The starting design is a 69-residue helical minibinder that lays its first helix across the target, a bacterial HTH hxlR-type domain-containing protein. The binding effects described here all come from computation, as do the structures, and none has been measured.

Target sequence: MGTFDERRLFEEWVAVHGRDCPSRTVIEVLANKWALYVLGAIRRYERPMRFSELRRLLDGITQKMLTQTLRSLERDGLIRRDVYPTVPPRVEYGLTPLGVDVGRLTNAVAEWAVENVDQILASRSAFDEKAAEAVRPL

Starting binder: PIEITDDEEDLIHNYGEIKLYGGVPDDEKLAQLREMAEFYLRQEGYSPEEIEARVEAILENFKRQWINQ

A model of the two together, with the target as the first chain:
């Protein structure tokens, strides 16, 4: 596995060719917070998960949003959908080898967020205070 | 209004993902879901009155997820 040249990465993903770069579309998929949370949940419990189990763990997700997220992750090959043809049918979601590998990235994102949340919240408060002052009537 | 259980939520989701696969349900598929839900609820030991009420809640949840909007 080679070392990426940061200049080449910038040119391919951000600057001149970024919009047409296929690898950028992969980054955009992982930028979906619900995708990060689904991958993290399955990784954390180290077993296939039912829809209702994931929904309970991901506070605030709707049935529709979880369905859409699971479809997207399956389409990208990050999770697998195991269907058992009983009556009623049983479905479980697990990580593929690629999904396990990307879980290292999702964990790193979560760790960074925890380490830096207070600084970010302070910056938001300062920004919002300035924005509110700008719209006050005279 | 009756809240669906986790097992009922799975039944609804799993049926939609397997039988619809991105499509829109017709009356035949709604009838199939009703029959499957009734079968499941009888196996779980619900009374006929409970089954009637819970099947309607299941169908309403399903319609909200795959038909309405």
């Amino acid at each position: 596995m080679g070392t990426f040249d940061e200049r080449r990465l910038f040119e391919e993903w951000v600057a001149v060719h970024g919009r047409d770069c296929p690898s950028r579309t992969v980054i955009e998929v992982l930028a979906n917070k619900w995708a990060l949370y689904v991958l993290g949940a399955i990784r954390r419990y180290e077993r296939p998960m039912r829809f209702s189990e994931l929904r309970r763990l991901l506070d605030g997700i709707t049935q529709k949003m979880l369905t859409q997220t699971l479809r997207s992750l399956e389409r990208d090959g990050l999770i697998r959908r195991d269907v058992y043809p009983t009556v009623p049918p049983r479905v479980e979601y697990g990580l593929t080898p690629l999904g396990v590998d990307v879980g290292r990235l999702t964990n790193a994102v979560a760790e960074w967020a925890v380490e830096n949340v207070d600084q970010i919240l302070a910056s938001r408060s300062a920004f919002d205070e300035k924005a509110a002052e700008a719209v006050r009537p005279l | 209004p009756i809240e669906i259980t986790d097992d009922e939520e799975d039944l609804i989701h799993n049926y939609g993902e397997i039988k619809l696969y991105g499509g829109v349900p017709d009356d035949e598929k709604l009838a199939q879901l009703r029959e499957m839900a009734e079968f499941y609820l009888r196996q779980e030991g619900y009374s006929p009155e409970e089954i009637e009420a819970r099947v309607e809640a299941i169908l309403e949840n399903f319609k909200r997820q795959w038909i309405n909007q």

The binder's first helix begins with acidic residues facing target arginines: D6 pairs with R56, E9 with R55, and D7 and D10 with R50. Further along, binder H13 rests against target F51 and hydrogen-bonds to T67 and Y93, while binder E17 pairs with R71. Binder L11, N14 and I18, with M36, F39 and Y40 from the second helix, cover the target's loop and strand surface around V87, P88, P89 and V91. From the third helix, N61 and Q65 reach target Q63. Substitutions are always in the binder, and each trial is compared with the running best, initially this design.

Trial 1 makes N14→D, and computed binding holds about level. The asparagine hydrogen-bonds to the backbone of target P89, whereas the aspartate bonds to the V91 backbone and forms a salt bridge with R50. Binder D7 loses its own bridge to R50, so the arginine may simply be changing partners. The starting design stays.

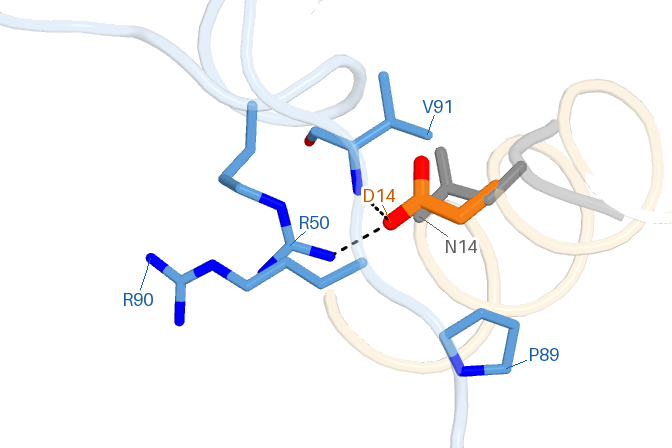
N14→D beside target R50, P89, R90 and V91, with the old side chain in gray, the new one in orange and target residues in blue. Throughout, dashed lines are the polar contacts of just the one model drawn; the text goes by what most predictions agree on, which may be fewer bonds.

In trial 2, E9→I + D10→E + L11→W sends computed binding down. Isoleucine keeps contact with target F51 and Q63 but cannot form a salt bridge with R55. The longer E10 loses the bridge to R50 and the hydrogen bond to the S52 backbone, while tryptophan meets P88 just as leucine does. The lost polar contacts probably matter, though the blame cannot be divided.

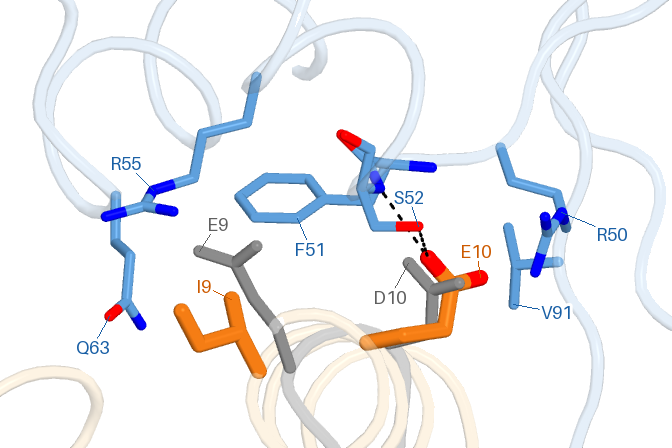
E9→I and D10→E with target R50, F51, S52, R55 and Q63.

Trial 3 tests E9→T alone, and computed binding goes down. Threonine touches target F51 and S52 but gives up both the R55 salt bridge and the contact with Q63. This suggests that the position benefits from glutamate's charge, its reach, or both.

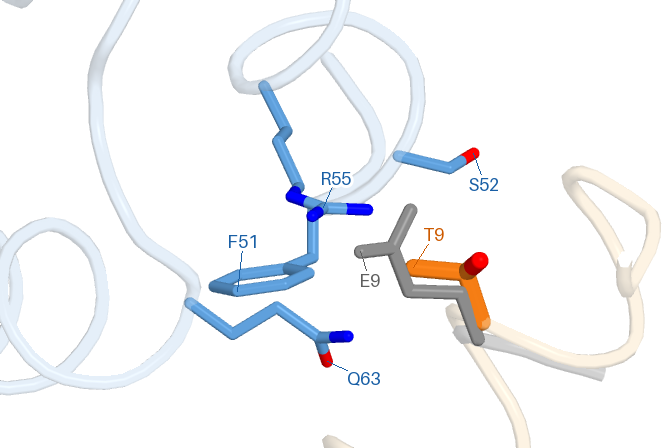
E9→T among target F51, S52, R55 and Q63.

With D6→Q + H13→L + N61→L in trial 4, computed binding falls steeply. The complex cannot be modelled reliably, so there are no new contacts to read. Chemically, glutamine lacks the charge to pair with target R56, and the leucines cannot make the side-chain hydrogen bonds to T67, Y93 and Q63. Any of these losses could contribute.

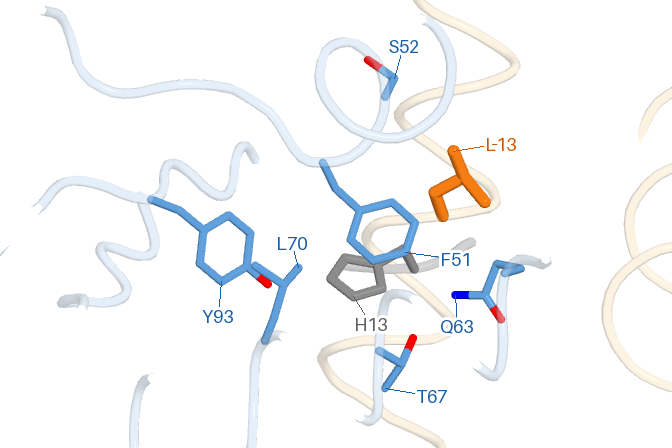
H13→L with target F51, T67, Y93 and their neighbours.

Trial 5 combines L11→V + F39→L + N68→H, and computed binding drops. Valine still meets target P88, but L39 only grazes V87, which the phenylalanine lies against. Position 68 remains at the fringe of target K64. Thinner nonpolar cover over the loop is a possible cause.

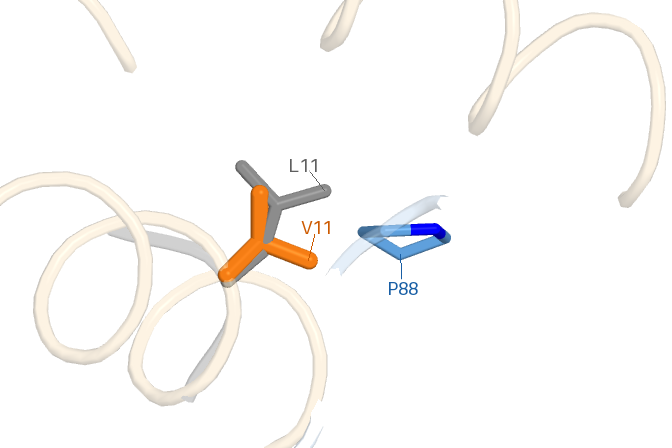
L11→V next to target P88.

For trial 6 the substitution is E17→I, and computed binding goes up. The salt bridge to target R71 gives way to close contact with both R71 and R81, and binder W66 now meets T67. Arginine has a hydrocarbon stem beneath its charged tip, and covering such stems may be worth more here than an exposed ion pair. E17→I enters the running best.

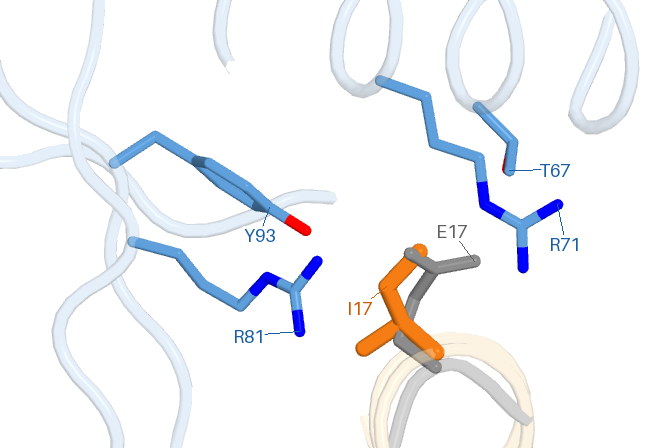
E17→I among target T67, R71, R81 and Y93.

Trial 7 brings N14→D into this new background, with computed binding again about unchanged. As before, the aspartate gains target R50 and the V91 backbone, while the P89 backbone bond and binder D7's salt bridge disappear. The exchange appears even, and it is not retained.

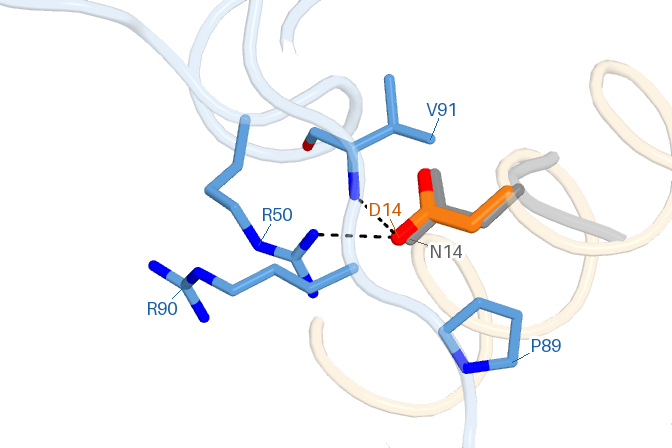
N14→D with target R50, P89, R90 and V91.

Trial 8, H13→A + I18→E + E44→K, takes computed binding far down. Alanine still touches target F51 but loses histidine's hydrogen bonds to T67 and Y93. E18 finds a salt bridge with R81 while abandoning the nonpolar P89 and V91. Position 44 has no lasting target contact in either form, so the other two substitutions are the likelier causes.

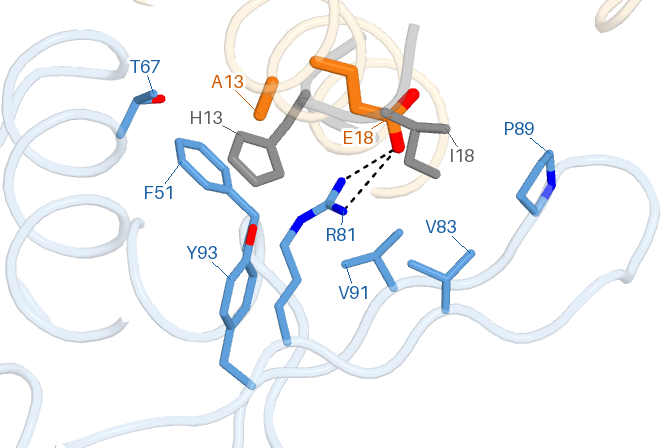
H13→A and I18→E with target F51, T67, R81, P89, V91 and Y93.

Under E3→P in trial 9, computed binding scarcely moves. The position lies in the loop before the binder's first helix, and neither residue engages the target steadily. The running best keeps its glutamate.

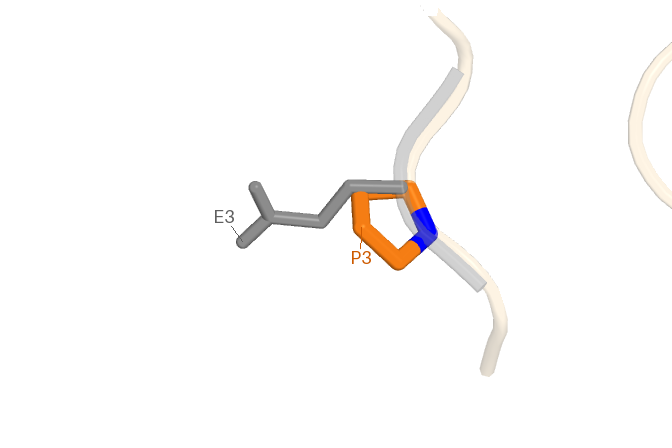
E3→P, with no target residue near enough to be drawn.

Trial 10 makes F39→Y, and computed binding stays about the same. Either ring lies against target V87, and the added hydroxyl finds no partner on the target. Tyrosine is tolerated but not carried forward.

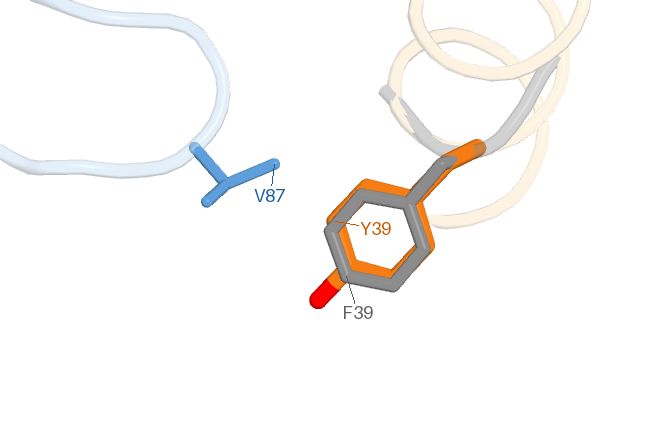
F39→Y beside target V87.

In trial 11, D7→S + I17→L + Q65→R brings computed binding down sharply. Serine loses the salt bridge to target R50, and leucine keeps R81 but lets go of R71. R65 still touches Q63, yet lacks glutamine's hydrogen bonds to that residue and to the K64 backbone. Binder H13 and N61 also lose their bonds to T67 and Q63, respectively, so the damage seems to be spread across the interface.

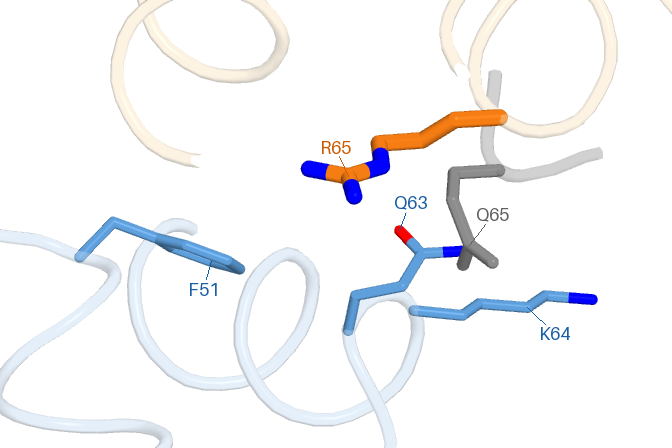
Q65→R near target F51, Q63 and K64.

Trial 12 introduces I12→V + L20→E + R64→E, and computed binding rises. L20 has no steady target contact, but E20 forms a salt bridge with R71, which binder I17 no longer touches. Replacing binder R64 also removes a positive charge from the vicinity of target K64, while position 12 stays out of the interface. Better charge matching is a plausible explanation, although no substitution is isolated. All three join the running best.

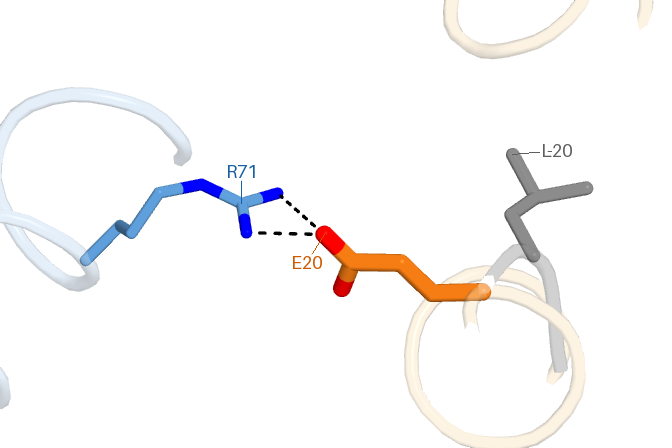
L20→E with target R71.

With D7→G + E9→D + I17→H in trial 13, computed binding goes down. Glycine gives up the bridge to target R50 and tends to loosen a helix. D9 keeps the R55 salt bridge and hydrogen-bonds to Q63, but is less snug against both than glutamate. H17 touches R81, as isoleucine does. Keeping the charge at position 9 is thus not enough to protect this combination.

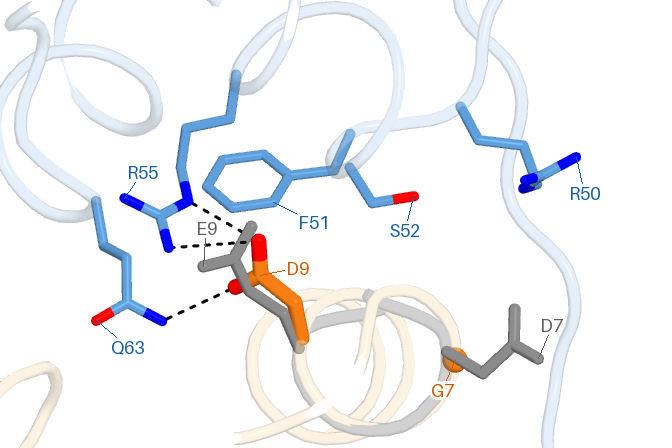
D7→G and E9→D with target R50, F51, S52, R55 and Q63.

Trial 14 joins E3→P + N14→D + I18→V, and computed binding goes up. D14 again pairs with target R50 and bonds to the V91 backbone, while binder D7 and D10 lose their bridges to R50. D10 gains a bond to the F51 backbone. The smaller V18 keeps P89 but leaves V83, and binder I17 now reaches V91. P3 remains out of contact.

E3→P and N14→D each make little difference alone in earlier backgrounds, so the gain could come from the valine, the combination or the changed surroundings. All three are carried forward.

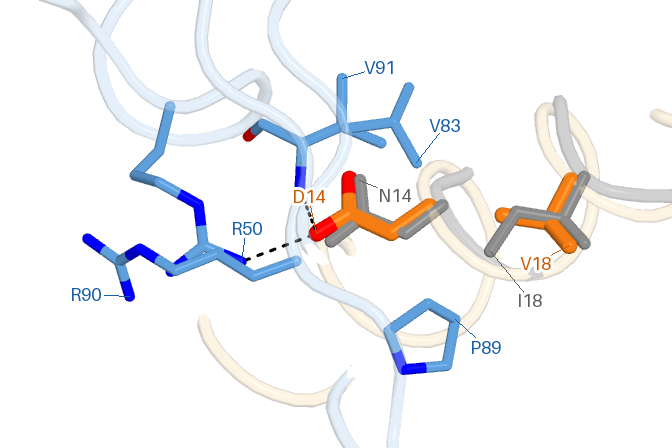
N14→D and I18→V with target R50, V83, P89, R90 and V91.

In trial 15, Q65→Y lowers computed binding. Tyrosine touches target Q63 and K64 and hydrogen-bonds to T67, but glutamine's bond to the K64 backbone is gone. Binder H13 and W66 also lose their snug fit against T67. The bulky ring may be winning its contacts at its neighbours' expense.

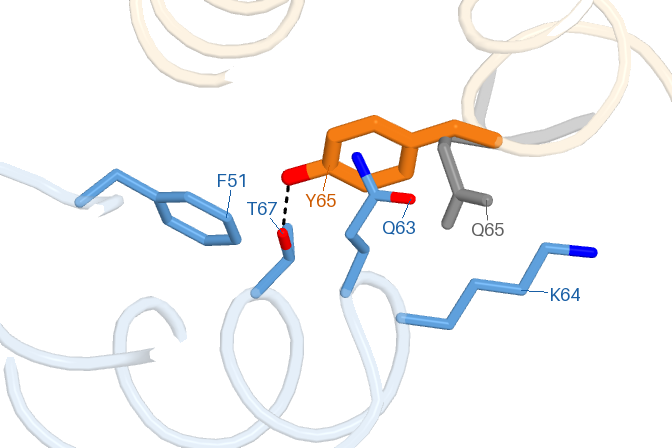
Q65→Y among target F51, Q63, K64 and T67.

Trial 16 makes L11→Y + Y15→F + E20→R, and computed binding declines. Position 11 still meets target P88, and position 15 still only brushes P89. The clearest change is at position 20, where the salt bridge to R71 is replaced by a positive charge close to R71 and R81. Repulsion is the likeliest explanation.

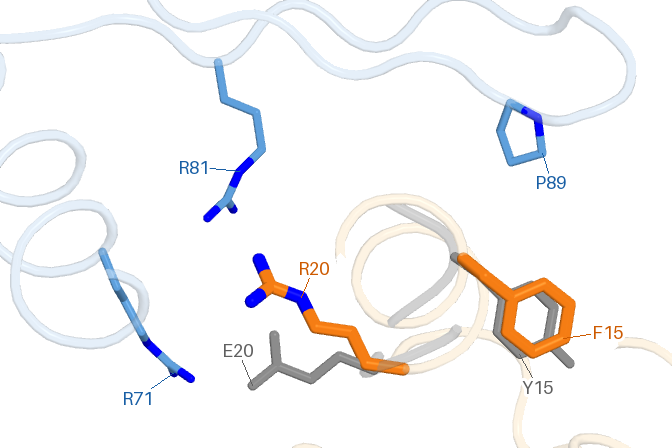
Y15→F and E20→R with target R71, R81 and P89.

For trial 17, H13→E + D14→Y + E20→L, computed binding goes down by a wide margin. E13 keeps a hydrogen bond to target Y93 and pairs with R81, but loses T67. Y14 lies against P89 and V91 without the R50 salt bridge or the V91 backbone bond, and L20 cannot pair with R71. Binder D7 and D10 regain R50, apparently too little to offset these losses.

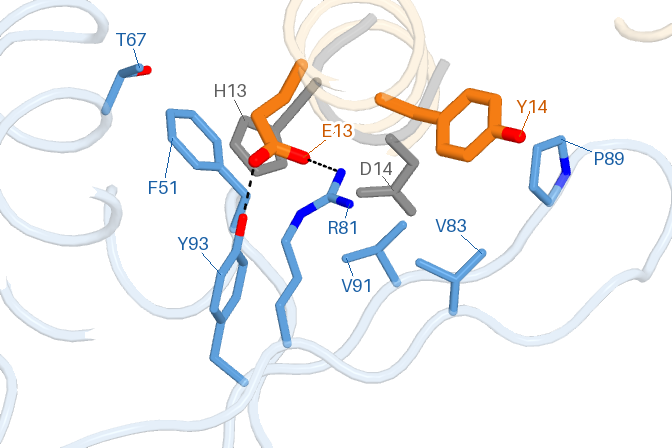
H13→E and D14→Y with target F51, T67, R81, P89, V91 and Y93.

The best design overall comes from trial 14 and carries E3→P + I12→V + N14→D + E17→I + I18→V + L20→E + R64→E. Its computed binding is far above that of the start, and its interface is modelled with confidence.

Final binder: PIPITDDEEDLVHDYGIVKEYGGVPDDEKLAQLREMAEFYLRQEGYSPEEIEARVEAILENFKEQWINQ

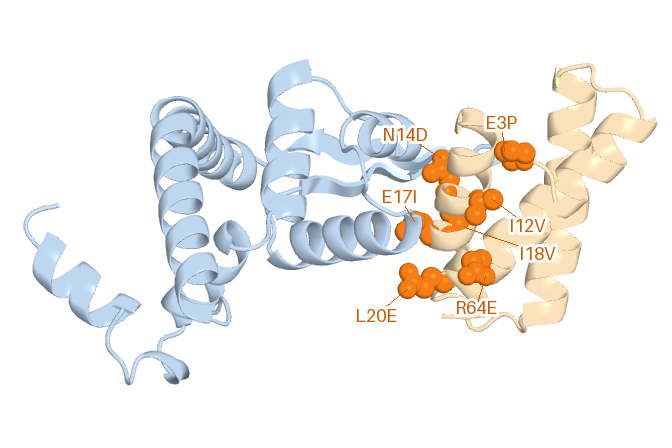
The final complex, with the target in pale blue, the binder in pale orange and side chains that differ from the start as orange spheres.

Against this target, the predictions favor a first helix whose acidic side chains meet the arginines: binder D6 at target R56, E9 at R55, D14 at R50 and E20 at R71, with D10 bonding to S52 and the neighbouring backbone. At the centre they favor H13, whose ring can rest against target F51 while hydrogen-bonding to T67 and Y93. Every design that replaces it fares far worse in computed binding, though always with other substitutions present.

Nonpolar side chains suit the adjoining surface, with binder I17 against target R81 and V91, and L11, V18 and M36 over the P88 and P89 loop. On the third helix, the predictions favor the modestly sized amides N61 and Q65 near target Q63 and K64. They argue against a shorter or uncharged residue at binder position 9, a bulky one at 65 and a positive charge at 20. They also caution against trading an established fit for a new salt bridge, since the designs that gain one to target R81 both lose heavily in computed binding.